Editing a nanobody against a bacterial nucleotidyltransferase domain

The surface covered by the starting nanobody was a patch of hydrophobic side chains on beta strands, bordered by helical residues, acidic loop residues and the C-terminal tail. It belonged to a bacterial polymerase beta nucleotidyltransferase domain-containing protein, of which the sequence used may be a single domain.

Target sequence: MINLDQGHLETVKRILAEHVPEFDVLAFGSRVTETVKEFSDLDLVIMTEEPLPLRRYTRLLNAFSESNLPIKVDVVDWSTTDESFRVIINRGTEVVHSAK

Starting nanobody sequence: QVQLVETGGGLVQAGGSLRLSCAASGRTSSTYSMAWFRQAPGTEREFVALIYPGGLALYADSVKGRFVISRDNDKNMAYLQMNSLKSEDTAIYYCGAAKSKTFRALVRPDGYDYWGQGTQVTVSS

Co-folded model of the target and the binder:
């Protein structure tokens, strides 16, 4: 379960479906592992096999920045992560968006 | 084609641990998702855990924190480490392999291209 307001989660899902519909996107970090504070960032990972093109990544970040979400959304590209960071991600994940 | 063979099942007391292995014949490592499902008598085959080609793992809520899926692409193996076992974990455990990489497909039995024959896990009190 993702510890986030239901309306904010729906905004996140809508933005993901618009910008990266073909990728699974997972939440990880404090909002999944029960260490969340009220204002903690939302950490997302896009399950890419190759780096997401910079224009797509930038448009996604801008969409989150321009939204009315009261928290920062950090977006990670799975294909660019190293093994030590993948261990951190694998501590706990929840699906936010399923690829179409 | 791909054949999957599960090993490691058996009888274990509640609170115990078991490690299942799934050996794949053929070359499935870098492009296939791997998963474990289970089926108890009188139930449908249910999702337990999956691991993407790149190594990210997802779990059913009922097993989170207790089970760990992993893979060794060089050996064409997938593993399920099962800790803190409960009687409700008693089932036949099946290894599946799928070309699909989407969560929506990978949590359903019909999303898989290949299945093993299953291995029985029995958890006694």
């Amino acid at each position: 379960m993702i510890n986030l307001d239901q309306g904010h989660l729906e905004t996140v899902k809508r933005i993901l479906a618009e910008h990266v519909p073909e990728f699974d996107v997972l939440a990880f970090g404090s909002r999944v592992t029960e260490t969340v504070k009220e204002f903690s960032d939302l950490d997302l990972v896009i399950m890419t096999e190759e780096p997401l093109p910079l224009r797509r990544y930038t448009r996604l970040l801008n969409a989150f920045s321009e939204s009315n979400l009261p928290i920062k959304v950090d977006v990670v590209d799975w294909s660019t992560t190293d093994e030590s960071f993948r261990v951190i991600i694998n501590r706990g994940t929840e699906v936010v968006h399923s690829a179409k | 084609q791909v054949q999957l063979v599960e090993t490691g099942g058996g009888l274990v007391q509640a609170g115990g641990s078991l490690r299942l292995s799934c050996a794949a014949s053929g070359r499935t490592s870098s492009t296939y998702s791997m998963a474990w499902f289970r089926q108890a008598p009188g139930t449908e085959r249910e999702f337990v855990a999956l691991i993407y080609p790149g190594g990210l793992a997802l779990y059913a809520d009922s097993v989170k924190g207790r089970f760990v899926i992993s893979r060794d692409n060089d050996k064409n193996m997938a593993y399920l480490q099962m800790n803190s076992l409960k009687s409700e974990d008693t089932a036949i455990y099946y290894c599946g392999a799928a070309k699909s990489k989407t969560f929506r497909a990978l949590v359903r039995p019909d999303g898989y291209d290949y299945w093993g024959q299953g291995t029985q896990v029995t958890v006694s009190s």

All structures and effects on binding described here came from a prediction model, and none from an experiment. Residues were numbered sequentially along each chain, without an antibody numbering scheme. Each design was made from the baseline, meaning the best design up to that point, and every edit was to the binder.

At the start, the binder's CDR2 loop lay over target Leu26, Met47 and Trp78, and its backbone hydrogen-bonded to target Arg86 and Asn90. CDR3 met target Asp24, Glu49, Val95 and the tail. In the binder framework, Lys64 formed a salt bridge with target Glu94, while Asp61 placed a like charge near that same glutamate.

The first design carried Tyr52Arg in CDR2, and the modelled interface deteriorated sharply. The tyrosine had hydrogen-bonded to target Asp24 and rested against Met47, whereas the arginine variant could not be placed reliably. Arginine can pair with aspartate, but a long, charged chain was perhaps a poor substitute for a ring beside the methionine.

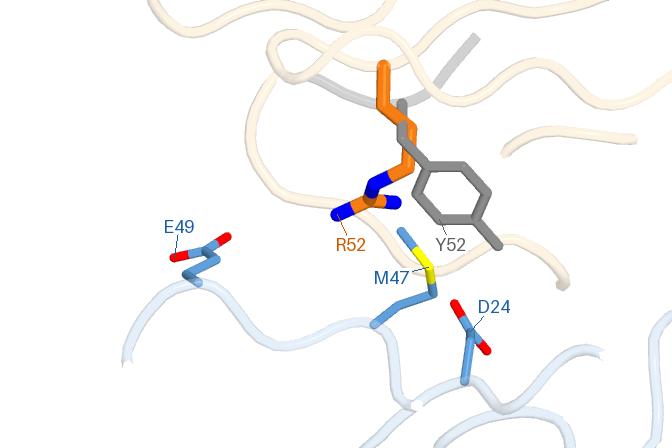
Tyr52Arg is shown with the old side chain in gray, the new one in orange, and target Asp24, Met47 and Glu49 in blue. The close-ups each come from a single predicted structure, whose polar contacts are dashed; some don't hold up in repeat predictions, and the text doesn't count them.

Arg104Leu/Val107Arg, in CDR3, was predicted to be damaging. Binder Arg104 had lain against target Ser98 and hydrogen-bonded to the backbone of Ser98 and Ala99, while binder Val107 had no consistent contact. No dependable pose emerged. A leucine side chain cannot donate those bonds, which may have mattered, although the two edits were not separated.

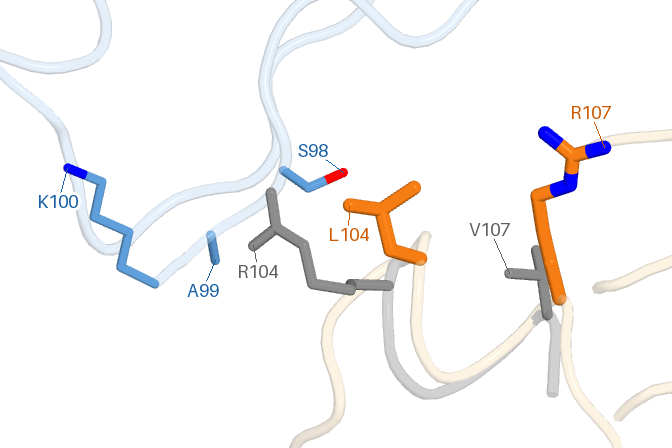
Arg104Leu/Val107Arg is shown with target Ser98, Ala99 and Lys100.

With Ser100Thr/Phe103Val, also in CDR3, the modelled interface improved. Position 100 made no lasting contact before or after. Binder Val103 kept the phenylalanine's backbone hydrogen bond to target Asp24 and its packing against Val95, and added packing against Asp24 and Ser98. Binder Leu56 also gained contact with target Thr93. The smaller, branched side chain may have sat more snugly beside the tail, though an indirect contribution from the threonine remained possible. This design became the baseline.

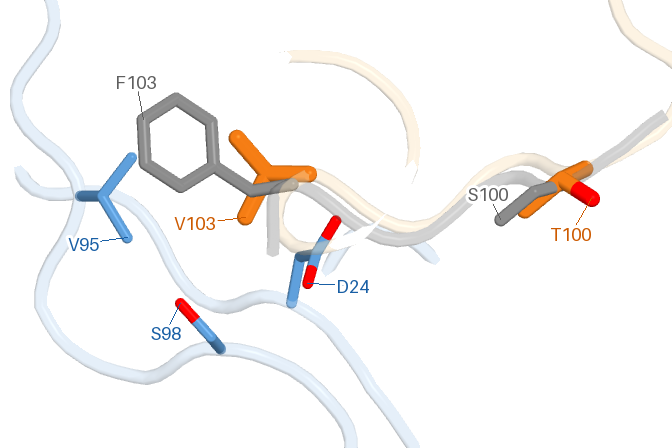
Ser100Thr/Phe103Val appears with target Asp24, Val95 and Ser98.

Leu58Phe in CDR2 was predicted to be severely damaging. The leucine had nestled against target Leu26 and Val95, and with phenylalanine the binder's position became uncertain. Since both side chains are hydrophobic, the likely problem was fitting a larger, rigid ring against the strands.

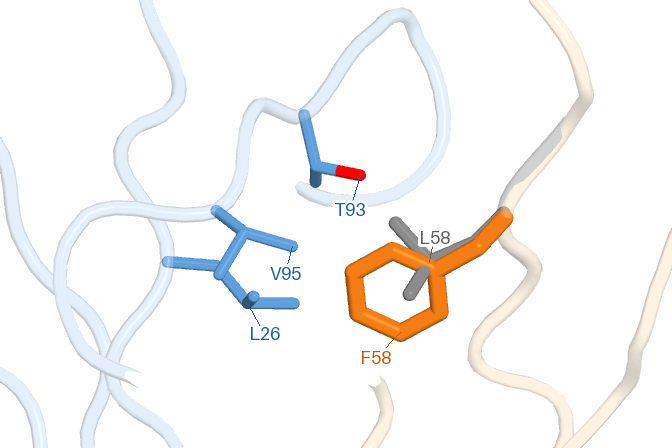
Leu58Phe is overlaid on the earlier pose, with target Leu26, Thr93 and Val95.

Under Tyr52Phe/Leu58Phe, the modelled interface deteriorated greatly, leaving no trustworthy pose. Phenylalanine at 52 lacked the hydroxyl for bonding to target Asp24, but kept a ring that might have met Met47. Because Leu58Phe had been so damaging alone, this design said little about the hydroxyl.

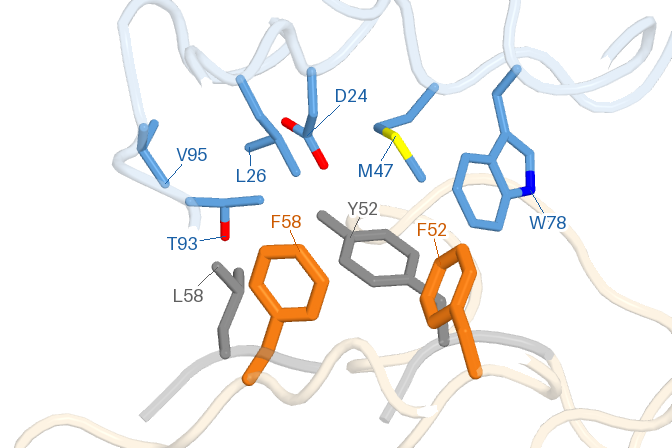
Tyr52Phe/Leu58Phe is shown among target Asp24, Leu26, Met47, Trp78, Thr93 and Val95.

Gly54Asp/Arg104Tyr changed both loops and was predicted to be highly damaging. Binder Gly54 had only grazed target Trp78 and Arg86, and binder Arg104 had held the backbone of the target's tail. The variant had no settled placement. Crowding by the aspartate and loss of the arginine's hydrogen bonds were both plausible causes.

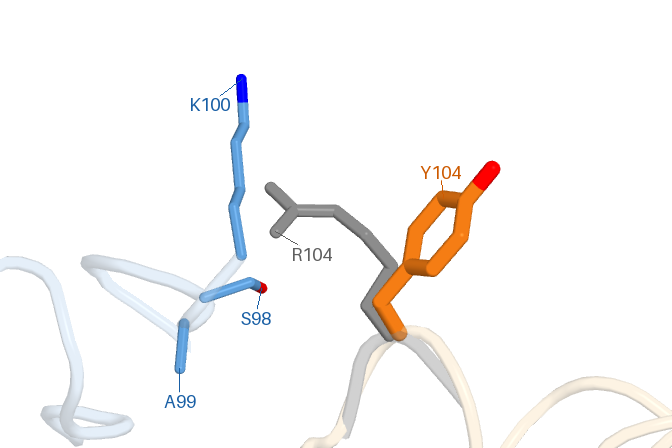
Arg104Tyr is shown beside target Ser98, Ala99 and Lys100.

Tyr52His was predicted to be tolerated, with essentially no change overall. Histidine lost the hydrogen bond to target Asp24 and only brushed Met47. Binder Leu56 also lost its packing with target Thr93, as did binder Val103 with target Val95 and Ser98. These thinner contacts did not explain the level outcome, which suggested that the tyrosine's hydrogen bond was dispensable if a ring remained. The baseline kept Tyr52.

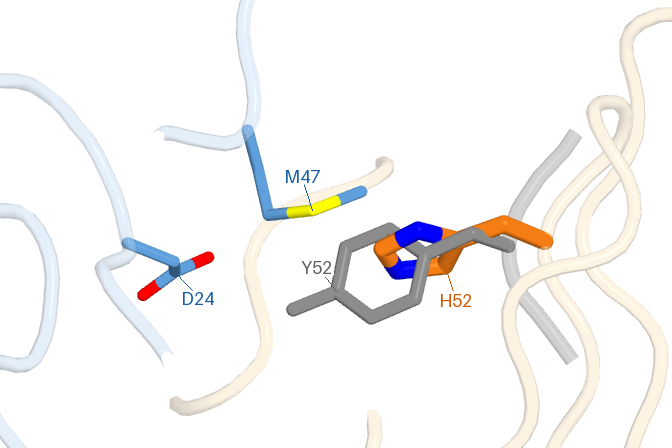
Tyr52His appears next to target Asp24 and Met47.

After Leu56Tyr in CDR2, the modelled interface deteriorated steeply. The leucine had occupied the middle of the patch, touching target Leu26, Met47, Trp78 and Thr93. No reliable complex was obtained with tyrosine, whose longer ring and polar tip probably fitted badly in this largely nonpolar spot.

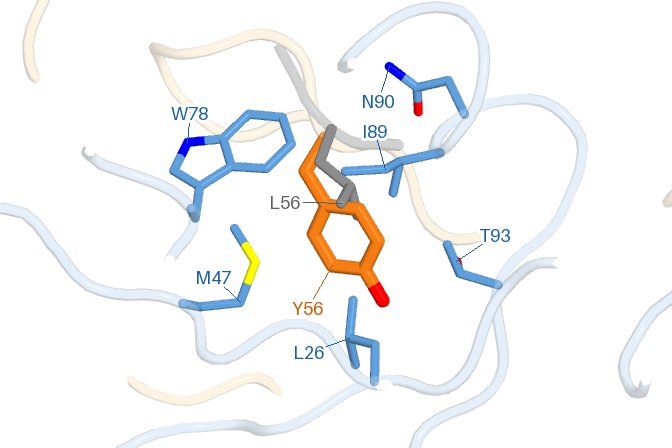
Leu56Tyr is overlaid on the earlier pose, with target Leu26, Met47, Trp78, Ile89, Asn90 and Thr93.

Tyr52Ala/Leu56Ser was predicted to be very damaging, and the binder could not be positioned with any certainty. Both original side chains had covered target Met47, with the leucine reaching across to Leu26 and Trp78. Shortening both presumably removed too much nonpolar surface, though the share of each edit was unknown.

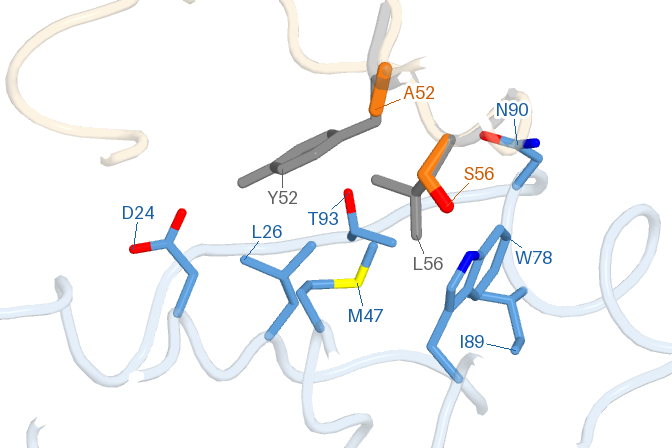
Tyr52Ala/Leu56Ser is laid onto the earlier pose, among target residues including Asp24, Leu26, Met47 and Trp78.

The CDR3 pair Lys101His/Val103Arg made the modelled interface deteriorate severely. Binder Lys101 had formed a salt bridge with target Glu49, and binder Val103 had fitted against target Asp24, Val95 and Ser98. No convincing pose remained. Mostly neutral histidine would weaken the salt bridge and arginine might overfill the valine's place, so either could have been responsible.

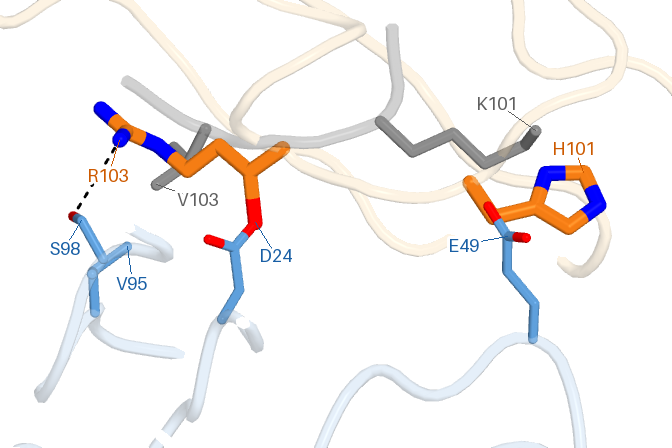
Lys101His/Val103Arg is shown with target Asp24, Glu49, Val95 and Ser98.

Gly54Tyr was predicted to be strongly damaging. The glycine had lain lightly against target Trp78 and Arg86, and the variant found no clear seat. There may have been too little room for a large ring where CDR2 passed these helical residues.

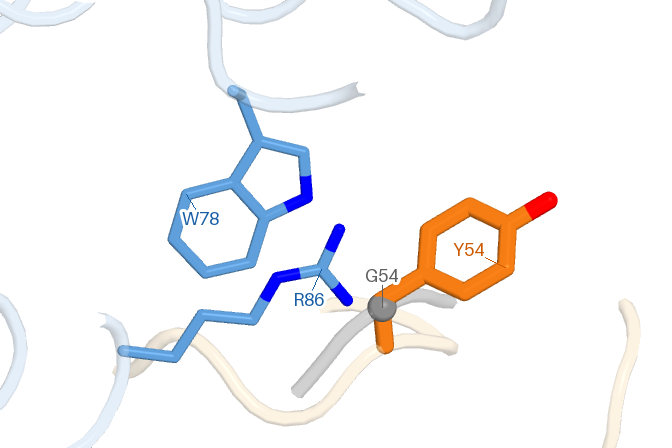
Gly54Tyr appears beside target Trp78 and Arg86.

With Tyr52Ser/Leu58Phe, the modelled interface deteriorated heavily and the pose was unresolved. Serine removed the ring that had covered target Met47, but phenylalanine in place of the leucine facing target Leu26 and Val95 had already been enough to cause a large loss.

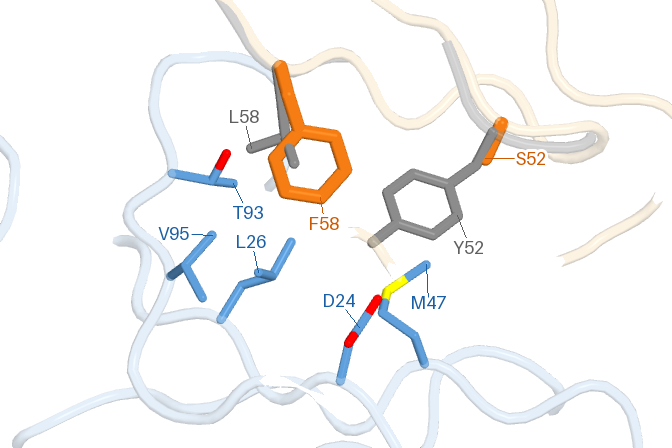
Tyr52Ser/Leu58Phe is overlaid on the earlier pose, with target Asp24, Leu26, Met47, Thr93 and Val95.

Thr102Ser in CDR3 was predicted to be advantageous. Threonine had simply leaned on target Ala99; serine kept that contact and added hydrogen bonds to target Ser98 and the Ala99 backbone. Dropping the methyl group may have freed the hydroxyl to turn toward the tail. Binder Arg104 lost its bond to the target Ala99 backbone but gained one from its own backbone to target Ser98. Meanwhile binder Tyr52 gained packing with target Asp24, and binder Leu56 lost it with target Leu26. The edit entered the baseline.

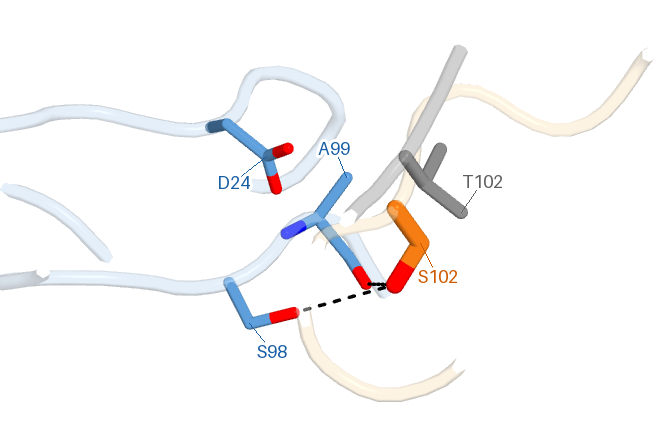
Thr102Ser is shown with target Asp24, Ser98 and Ala99.

For Tyr52Gln/Gly55Phe, the modelled interface deteriorated drastically, with no credible placement. Binder Tyr52 had engaged target Asp24 and Met47, and the backbone of binder Gly55 had hydrogen-bonded to target Asn90. Glycine permits turns that other residues strain to adopt, so phenylalanine may have distorted CDR2, but losing the ring at 52 was another possible cause.

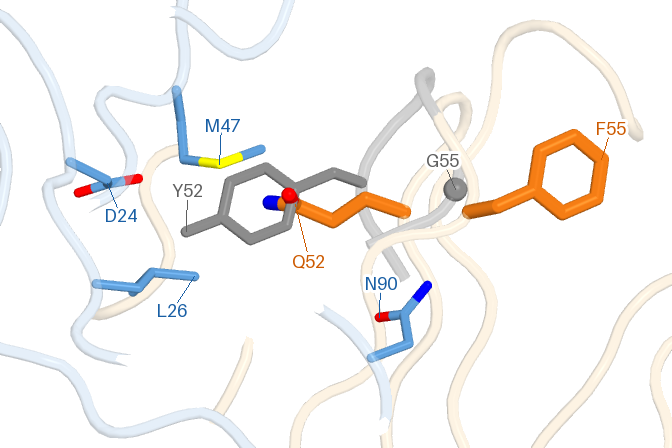
Tyr52Gln/Gly55Phe appears with target Asp24, Leu26, Met47 and Asn90.

Gly54Glu/Val103Tyr was predicted to be severely damaging. In this baseline the backbone of binder Gly54 bonded to target Arg86, and binder Val103 sat against target Asp24, Val95 and Ser98. The variant gave no firm pose despite bringing an acid near the arginine. Added bulk at either position might have accounted for this.

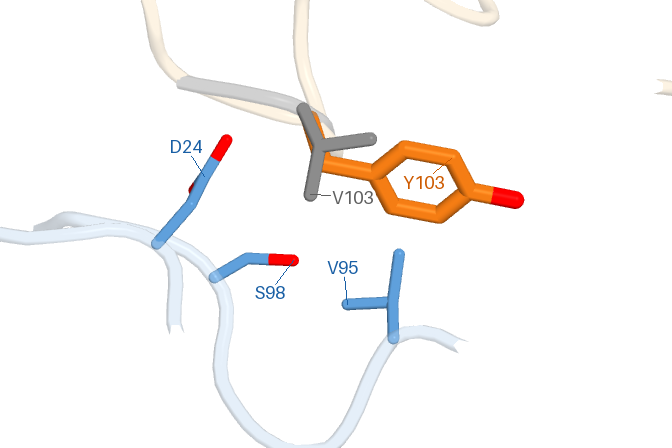
Val103Tyr is shown near target Asp24, Val95 and Ser98.

Arg104Lys followed, and the modelled interface improved. Lysine kept the hydrogen bond from its own backbone to target Ser98 but gave up the arginine's packing there. The contacts did not account for the gain, although it suggested that the guanidinium group was unnecessary. Lys104, still positively charged, was carried forward.

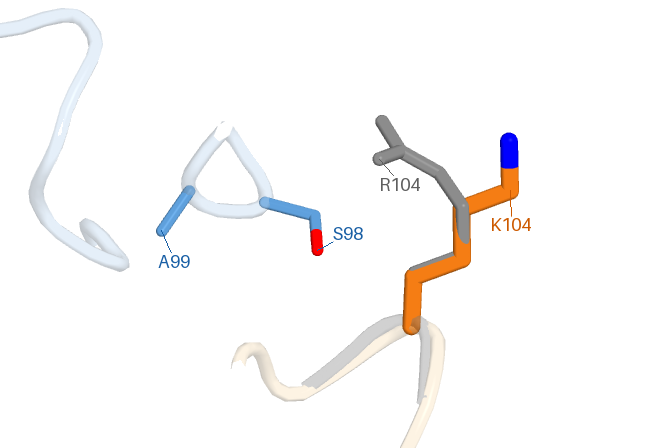
Arg104Lys appears beside target Ser98 and Ala99.

Ala98Gly/Ser102Asn, both in CDR3, was predicted to be advantageous. Binder position 98 had no regular target contact in either form. In the current baseline's model, binder Ser102 had retained only its packing against target Ala99. Asparagine replaced this with hydrogen bonds to target Ser98 and the Ala99 backbone, and binder Leu56 regained target Leu26. The longer amide may have reached the tail more readily, or the glycine may have let the loop adjust. Both edits joined the baseline.

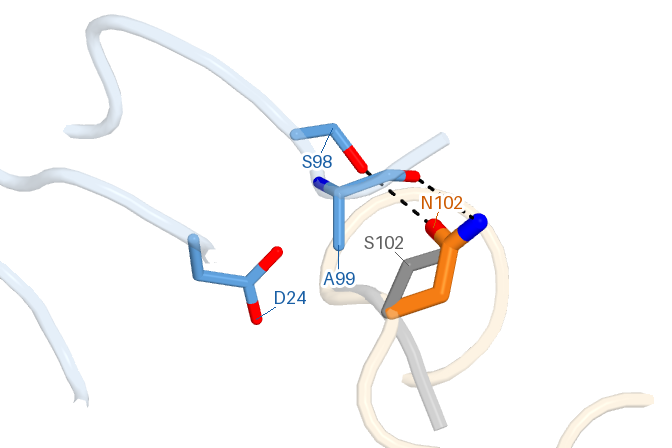
Ser102Asn is shown with target Asp24, Ser98 and Ala99.

With Gly54Thr/Ala57Val in CDR2, the modelled interface improved. Binder Thr54 kept the backbone bond to target Arg86 and added a hydrogen bond to Trp78. Binder Val57 kept its backbone bonds to target Asn90 and Thr93 and now also packed against Asn90. Binder Leu56 exchanged target Thr93 for Val45, binder Lys64 bonded to the target Thr93 backbone, and the backbone of binder Val103 bonded to target Ser98. Position 54 thus seemed to have room for a small, neutral side chain, though neither edit could be credited alone. Both were kept.

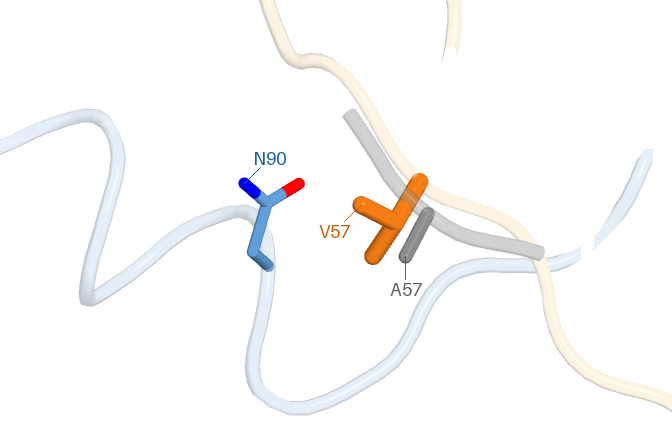
Ala57Val appears beside target Asn90.

That design was the best overall, and its confidently modelled interface was greatly improved over the start. It carried Gly54Thr/Ala57Val/Ala98Gly/Ser100Thr/Thr102Asn/Phe103Val/Arg104Lys.

Final nanobody sequence: QVQLVETGGGLVQAGGSLRLSCAASGRTSSTYSMAWFRQAPGTEREFVALIYPTGLVLYADSVKGRFVISRDNDKNMAYLQMNSLKSEDTAIYYCGAGKTKNVKALVRPDGYDYWGQGTQVTVSS

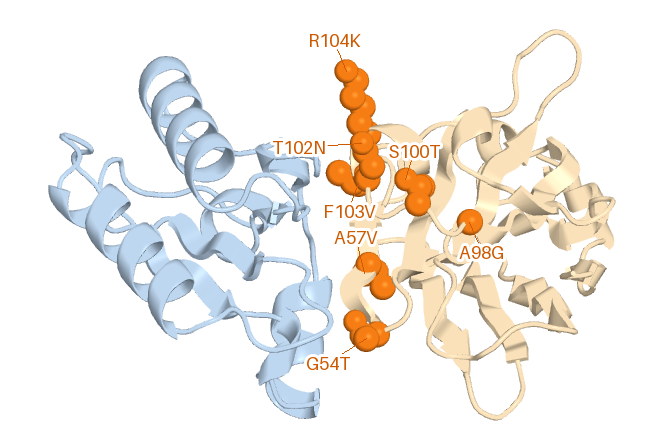
The whole final complex is shown with the target in pale blue, the binder in pale orange, and the side chains that differ from the start as orange spheres.

Against this target, the predictions favored leucines at binder positions 56 and 58, covering the hydrophobic patch of target Leu26, Val45, Met47, Trp78 and Val95. They favored a ring at binder position 52, beside target Asp24 and Met47, where tyrosine and histidine fared alike. Compact residues completed CDR2, with binder Thr54, Gly55 and Val57 offering backbone hydrogen bonds to target Arg86, Asn90 and Thr93.

In CDR3, the predictions favored a small polar residue at 102 able to bond to the target's tail, valine at 103 and lysine at 104. Salt bridges from binder Lys101 to target Glu49 and from binder Lys64 to target Glu94 were present in both the starting and final models, though neither was tested in isolation. The clearest things to avoid were arginine at 52 and large aromatic side chains at 54, 56 or 58. Acids at 54, phenylalanine at 55, serine at 56, arginine or tyrosine at 103, and loss of the positive charge at 101 or 104 also looked unfavorable, but only on the evidence of paired edits.